The binder covers an exposed face of β-strands, together with the loops at its edges, on S-adenosylmethionine decarboxylase proenzyme from Eubacteriales. It is a 74-residue minibinder that lays two helices across this surface.

Target sequence: MAYQLFLDLYDCNKNKIDDLELVTEIAHKAISDIGAYIVEECSHKFSPIGITYIAVISTSHFSIHTWPEYGYAAIDIFSCDKKIPDSIGEFLKNAFEAKSIKQNRFNRDIKGGA

Starting binder: SELEILESRLEELEVIQEKFRKKAEKVAEKIEEAESSSDSDEVDELLFQLAAINTVIETLSFQKEFIRALMEQA

This is the structural model for those sequences.
């Protein structure tokens, strides 16, 4: 079973979503809570503001893209073999101090036949 | 300007994506070497790693298209 979660975070703390080390730390916690480990990662801070964090993880990938000028963060989680915890959205909302979130979960049955 | 910021982000995301394409190429080379050495456990690990890297490349393409759409509306 493959699991995908798209999170939109609105009205985030603009300083927190523009803090490269904090975003990276929060991402590491979220990946650990999924039960995955990091194979490769890239933390990138744009000029003048904004962050992209990307990780290749043991279950596929995790990404965060922030837009501090809008107080917005887009988070994409794709996980094979491991269900994405129901609590992950609330964790990320609280970590970035978002006033609201939108979650879209997709489950993909990748088993064919038999 | 907003358009200049979006153009800069798009360009930087292209650089990041190319970095992952180069990682994928290096993993593909390692797969060929592991196949030549008949190390089937290493081949399986490298195939999984390659698939995960390709997923990252696809997600970056989605983000680039999102930015292009914003630029057209700006």
């Amino acid at each position: 079973m493959a699991y995908q979660l798209f999170l939109d975070l609105y009205d985030c703390n603009k300083n927190k979503i523009d803090d490269l080390e904090l975003v990276t730390e929060i991402a590491h916690k979220a990946i650990s809570d999924i039960g995955a480990y990091i194979v490769e990662e890239c933390s990138h801070k744009f000029s003048p503001i904004g962050i992209t964090y990307i990780a290749v993880i043991s279950t596929s990938h995790f990404s965060i893209h922030t837009w501090p000028e809008y107080g917005y963060a887009a988070i994409d989680i794709f996980s094979c073999d491991k269900k994405i915890p129901d609590s992950i959205g609330e964790f990320l909302k609280n970590a970035f101090e978002a006033k609201s979130i939108k979650q879209n979960r997709f489950n993909r049955d990748i088993k064919g036949g038999a | 300007s907003e358009l200049e910021i979006l153009e800069s982000r798009l360009e930087e995301l292209e650089v990041i994506q190319e970095k992952f394409r180069k990682k994928a190429e290096k993993v593909a080379e390692k797969i060929e070497e592991a196949e030549s050495s008949s190390d089937s456990d290493e081949v399986d690990e490298l195939l999984f790693q390659l698939a995960a890297i390709n997923t990252v490349i696809e997600t970056l393409s989605f983000q680039k298209e999102f930015i292009r759409a914003l630029m057209e509306q700006a």

All structures and verdicts here come from computation, and no affinity has been measured. Each mutant is built on, and compared with, the best design so far, called the reference. Replacements are always in the binder.

## Mutant 1: A52M

What does A52M do to the predicted strength of the complex? It weakens it. Ala52, on the second helix, only grazes the target's Val56 and Ser60. With methionine the binder cannot be placed reliably, so crowding by the long side chain is only a guess.

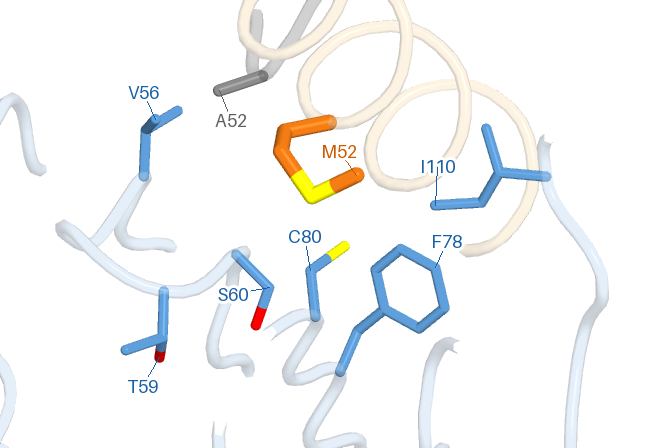
A52M near target Val56, Ser60 and Phe78, with the old side chain gray, the new one orange and target residues blue. The close-ups each come from a single predicted structure, whose polar contacts are dashed; the text follows the consensus of the predictions, so the two can differ.

## Mutant 2: A52I and F66H

Do A52I and F66H damage predicted binding? They do, severely. Ala52 sits by the target's Val56 and Ser60, while Phe66, farther along the second helix, rests on target Trp67. The mutant has no dependable docked structure, and neither replacement can be singled out.

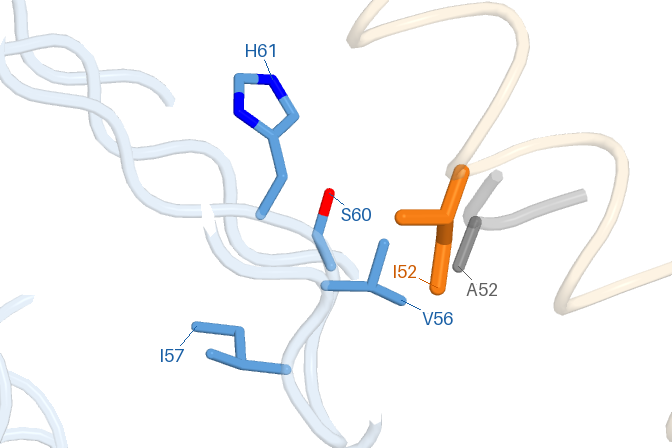
A52I with target Val56, Ile57, Ser60 and His61.

## Mutant 3: T59S

Is T59S expected to bind worse than the reference? No, it binds better in the model. The second-helix threonine hydrogen-bonds to target His61, whereas serine bonds to target Asp76. Shedding a methyl group may free the hydroxyl to face the carboxylate, a good acceptor. T59S is carried forward.

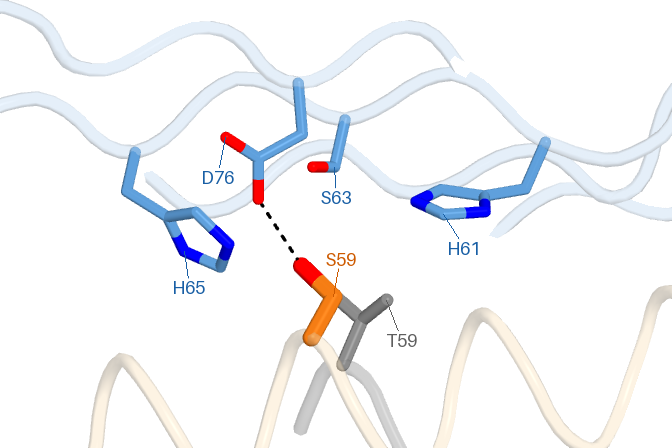
T59S with target His61, Ser63, His65 and Asp76.

## Mutant 4: I16M and F48I

Would I16M with F48I mature the predicted affinity? No, the pair erodes it sharply. On the first helix, methionine keeps Ile16's contact with target His44 and also reaches target Thr52. On the second, Phe48 lies against the target's Ser58, Thr59 and Cys80, a loop surface that isoleucine hardly reaches. Either change could be responsible at this stage.

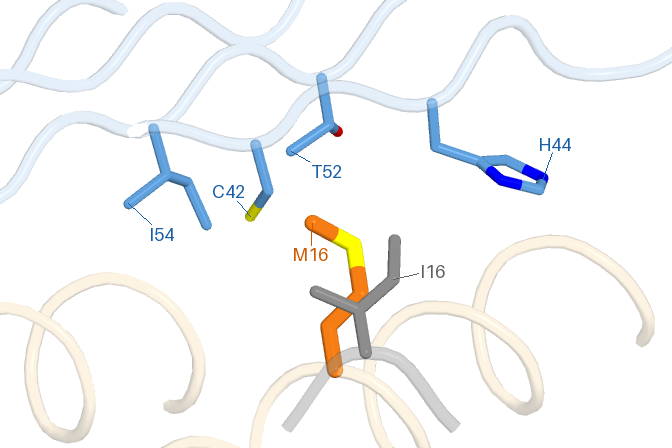
I16M with target Cys42, His44, Thr52 and Ile54.

## Mutant 5: A52V

Suppose someone claims that A52V makes a better binder. Do the predictions agree? No, they make it far worse. Valine keeps alanine's contact with target Ser60 and adds target Val56, while binder Ser59 gains a hydrogen bond to target Ser63. These gains do not explain the loss.

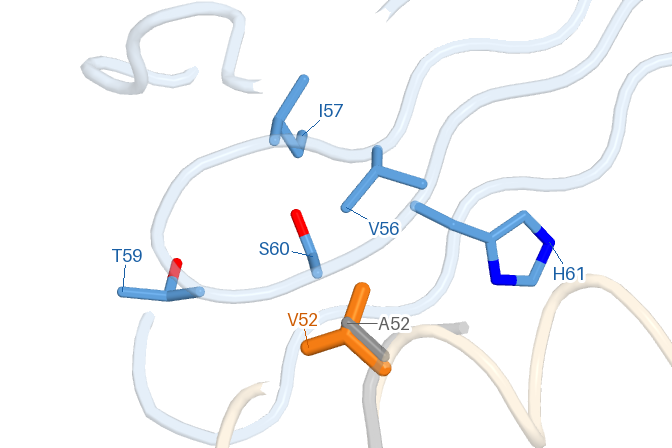
A52V with target Val56, Thr59, Ser60 and His61.

## Mutant 6: F48I

What does F48I alone do to the computed strength of the complex? Nothing notable. Isoleucine gives up the ring's packing against the target's Ser58, Thr59 and Cys80 and merely brushes Ser58. That packing seems dispensable here, which points to I16M, or the combination, as the trouble in mutant 4. The reference keeps Phe48.

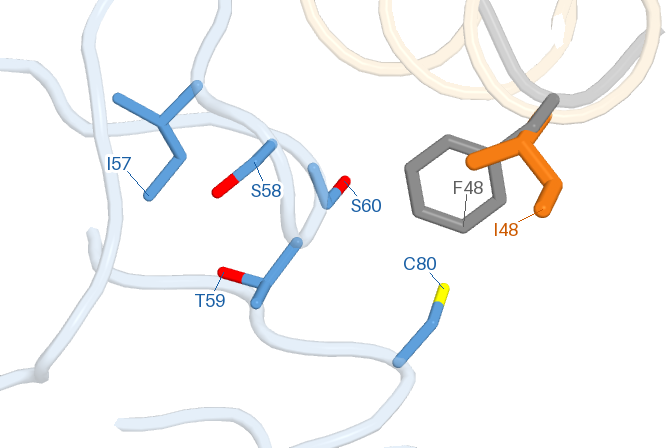
F48I with target Ser58, Thr59 and Cys80.

## Mutant 7: Q63H

Does Q63H harm modelled binding? Yes, it suffers. Gln63, on the second helix, lies against target His65, and histidine keeps that contact while adding target Trp67. A rigid ring may suit this spot less than a flexible amide, though the contacts show no clear defect.

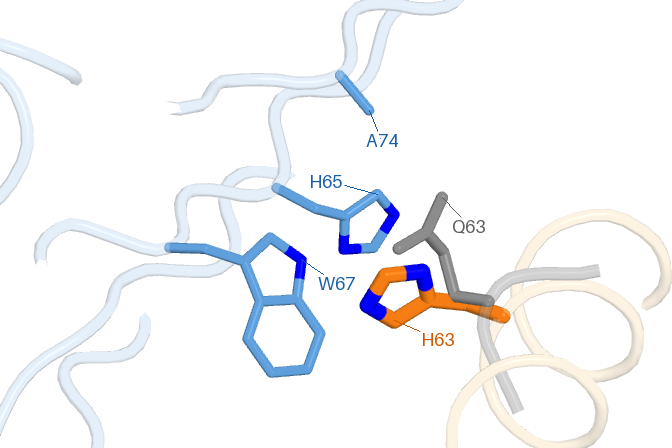
Q63H with target His65, Trp67 and Ala74.

## Mutant 8: L47F and F62R

Is the mutant with L47F and F62R a poorer binder than the reference? No, it is predicted to be better. Neither original second-helix residue touches the target steadily. Phe47 now rests on target Ile110, and Arg62 lies against target Phe6 while forming a salt bridge with target Asp76. Binder Phe48 also reaches the target's Ile110 and Lys111.

An aromatic ring suits the nonpolar isoleucine, and a positive charge suits the aspartate, but the credit cannot be divided. Both replacements are kept.

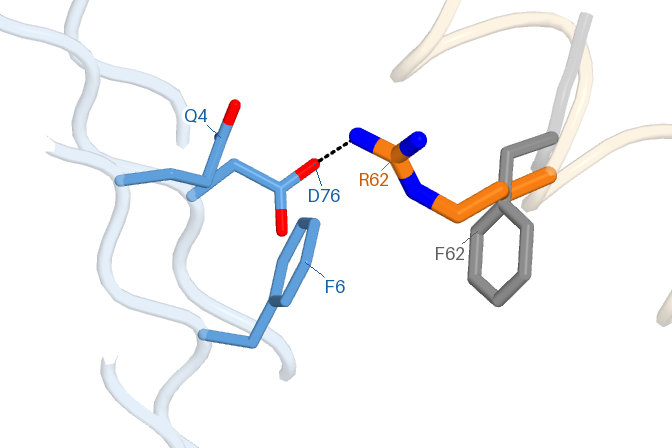
F62R with target Gln4, Phe6 and Asp76.

## Mutant 9: R9H and L60I

Would R9H with L60I count as affinity maturation? No, predicted affinity falls. Histidine on the first helix still meets the target's Phe46 and Trp67, and isoleucine on the second still meets target Ile54. Elsewhere, the salt bridge from binder Glu58 to target Arg108 disappears, as does binder Leu70's contact with Trp67. The helices may sit differently, through either replacement or both.

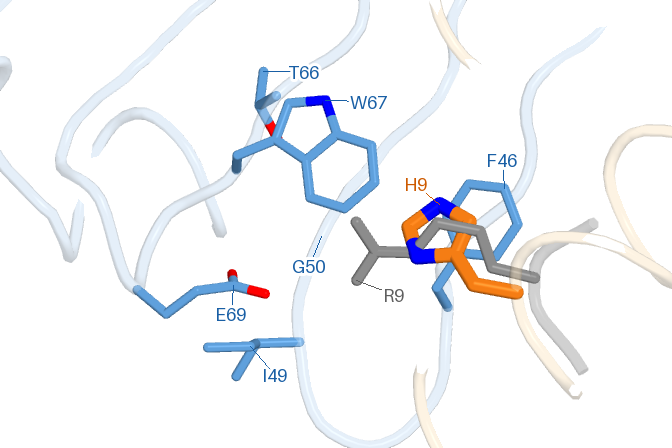
R9H with target Phe46, Thr66, Trp67 and Glu69.

## Mutant 10: Q63D

Does a claim that Q63D improves binding hold up? No, computed binding is much worse. Glutamine lies against target His65 and hydrogen-bonds to target Trp67. Aspartate bonds to His65 instead, and the binder's Phe47 and Phe48 lose target Ile110. A short, charged side chain may be costly to shield from water here.

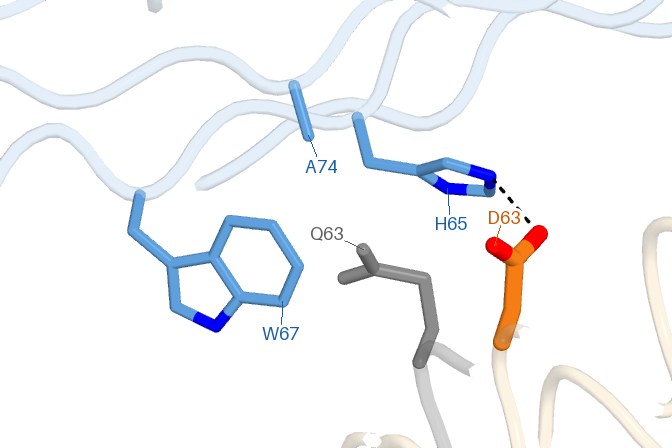
Q63D with target His65, Trp67 and Ala74.

## Mutant 11: E2R and A52V

How do E2R and A52V affect the predicted complex? They strengthen it. At the start of the first helix, Glu2 scarcely reaches target Tyr70, while the longer arginine hydrogen-bonds to it. Ala52 by now contacts the target's Thr59, Ser60 and Phe78, and valine adds His61.

A52V alone did badly in mutant 5, before Phe47 and Arg62 were present. Its surroundings may now suit it, or Arg2 may outweigh its cost. Both replacements enter the reference.

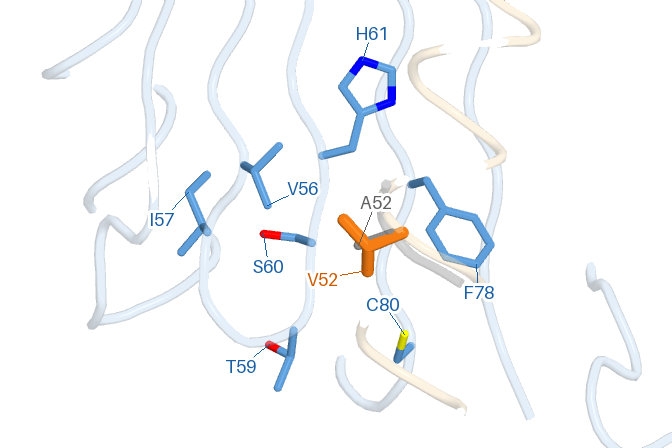
A52V with target Thr59, Ser60, His61 and Phe78.

## Mutant 12: I16V and T55D

Are I16V and T55D damaging in the model? Yes, binding drops steeply. Valine loses Ile16's packing on target His44 and only skims target Ile54. On the second helix, aspartate keeps Thr55's hydrogen bond to target His61 and its contact with target Phe78, and adds a salt bridge to target Arg108. Lost packing or a charge beside the phenyl ring could outweigh that bridge, but the two are not separated.

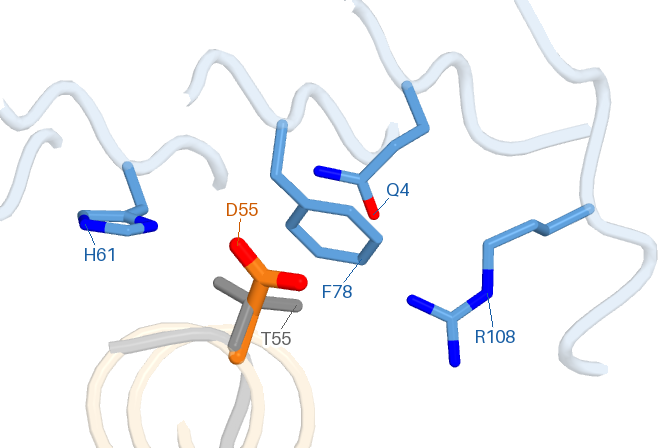
T55D with target His61, Phe78 and Arg108.

## Mutant 13: T55S

Does T55S bind less well than the reference? No, the prediction improves. Serine, like threonine, hydrogen-bonds to target His61 and lies against target Phe78. The unchanged contacts leave the gain unexplained, though a smaller hydroxyl-bearing residue may fit more easily. T55S is retained.

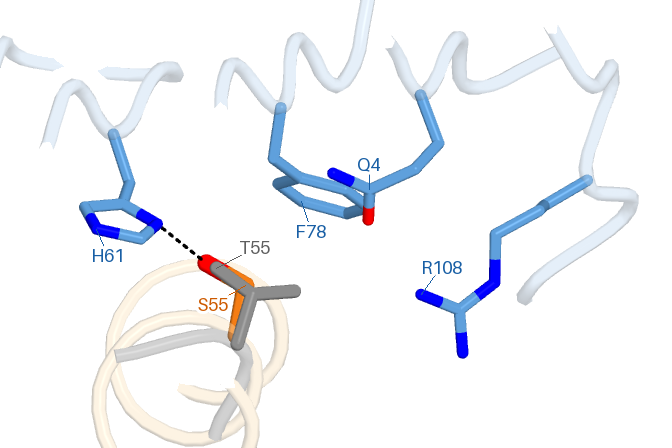
T55S with target His61, Phe78 and Arg108.

## Mutant 14: K30Q and F66R

Would K30Q with F66R mature the computed affinity? No, it stays about flat. Position 30, on the first helix, makes no lasting target contact with either side chain. Arg66 trades Phe66's packing on target Trp67 for glancing contacts in the same area, suggesting that the ring is not essential. Neither replacement is kept.

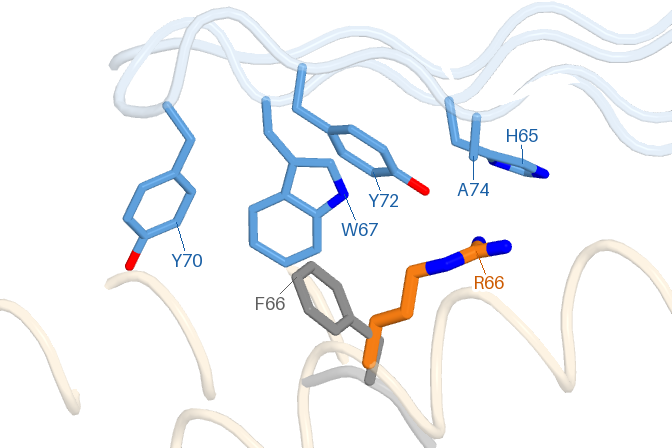
F66R with target His65, Trp67, Tyr72 and Ala74.

## Mutant 15: Q63D

Could one claim that Q63D improves the present reference? No, predicted binding is far worse. Aspartate keeps glutamine's hydrogen bond to target Trp67 and adds one to target His65, so a missing Trp67 bond cannot be the general explanation. Binder Arg2 loses its salt bridge to target Glu69, and binder Leu6 leaves Trp67. The shorter, charged residue may unsettle this end of the interface.

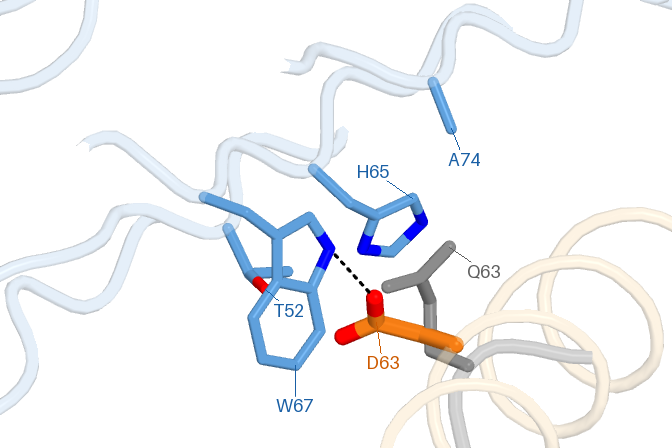
Q63D with target Thr52, His65, Trp67 and Ala74.

## Mutant 16: I5V and F66Y

What do I5V and F66Y do to the modelled strength of the complex? Very little. Valine on the first helix preserves Ile5's contact with target Pro48. Tyrosine stays on target Trp67, as phenylalanine does, and also reaches target Tyr72. These conservative changes appear tolerated together, and the reference stands.

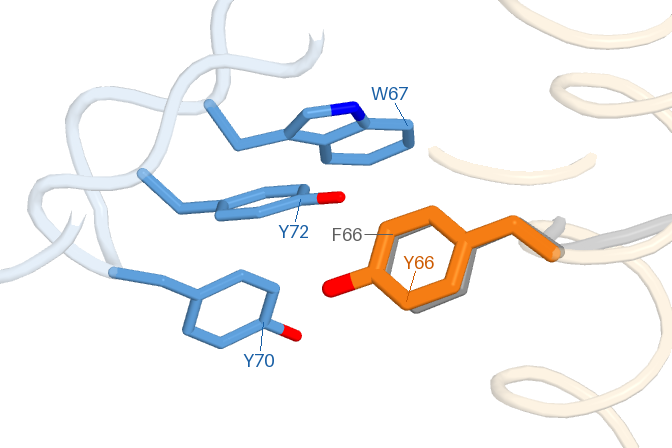
F66Y with target Trp67, Tyr70 and Tyr72.

## Mutant 17: D44E

Does D44E impair predicted binding? No, it holds steady. Either acid at this second-helix position forms a salt bridge with target Lys111, whose flexible side chain can probably accommodate both lengths. Asp44 stays.

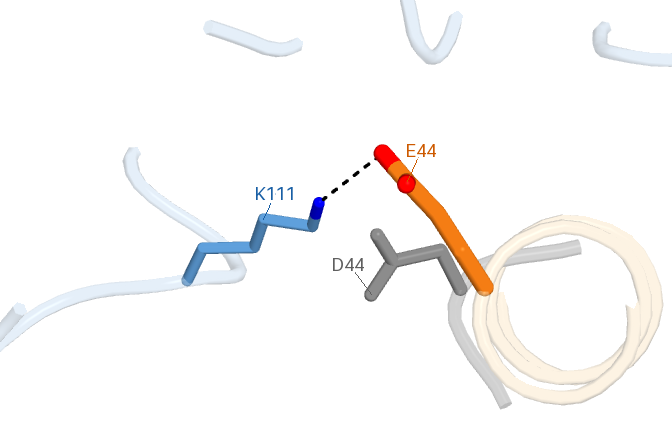
D44E with target Lys111.

## Mutant 18: S40K and Q63D

Is the mutant with S40K and Q63D expected to bind worse? Yes, much worse. Neither serine nor lysine at position 40, on the second helix, holds a target contact. Asp63 again bonds to the target's His65 and Trp67, where glutamine bonds only to Trp67, and binder Lys23 loses its packing on target Glu40. Q63D is the likely cause, given its showing alone.

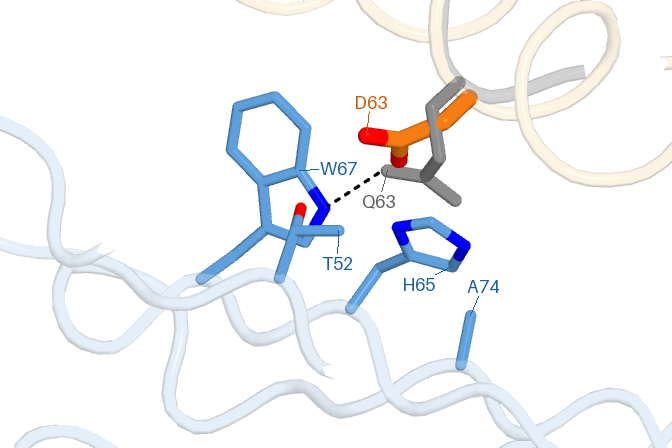
Q63D with target Thr52, His65, Trp67 and Ala74.

## What the target favors

The best design is mutant 13, which carries E2R, L47F, A52V, T55S, T59S and F62R. Its interface is confidently modelled, and its predicted binding is far better than the starting design's.

Final binder: SRLEILESRLEELEVIQEKFRKKAEKVAEKIEEAESSSDSDEVDELFFQLAVINSVIESLSRQKEFIRALMEQA

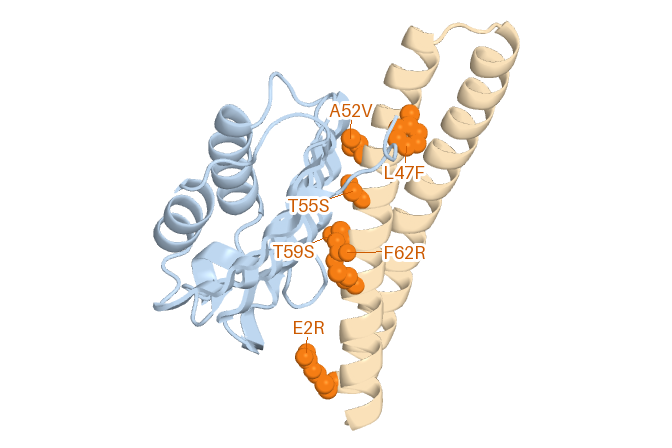
The whole final complex, with the target pale blue, the binder pale orange and side chains that differ from the start as orange spheres.

Along the middle of the second helix, the predictions favor small hydroxyl side chains: Ser55 by the target's His61 and Phe78, and Ser59 by its Ser63, His65 and Asp76. They also favor the neutral amide of Gln63 between target His65 and Trp67.

Nonpolar residues supply the packing, with the binder's Leu13 on target Phe46, Ile16 on Cys42 and His44, and Phe20, Val56 and Leu60 on Ile54. Binder Leu6, Arg9, Phe66, Ile67 and Leu70 surround target Trp67. Two pairs are favored only as pairs: Phe47 on target Ile110 with Arg62 by target Asp76, and Arg2 by target Glu69 and Tyr70 with Val52 by target His61 and Phe78. Binder positions 5, 44, 48 and 66 appear more forgiving.

The predictions argue against histidine and especially aspartate at binder position 63, and against methionine at 52, where even valine helps only in company, if at all. Replacing Ile16 also looks risky, although it is never tested alone. Additional contacts by themselves do not guarantee better predicted binding on this surface.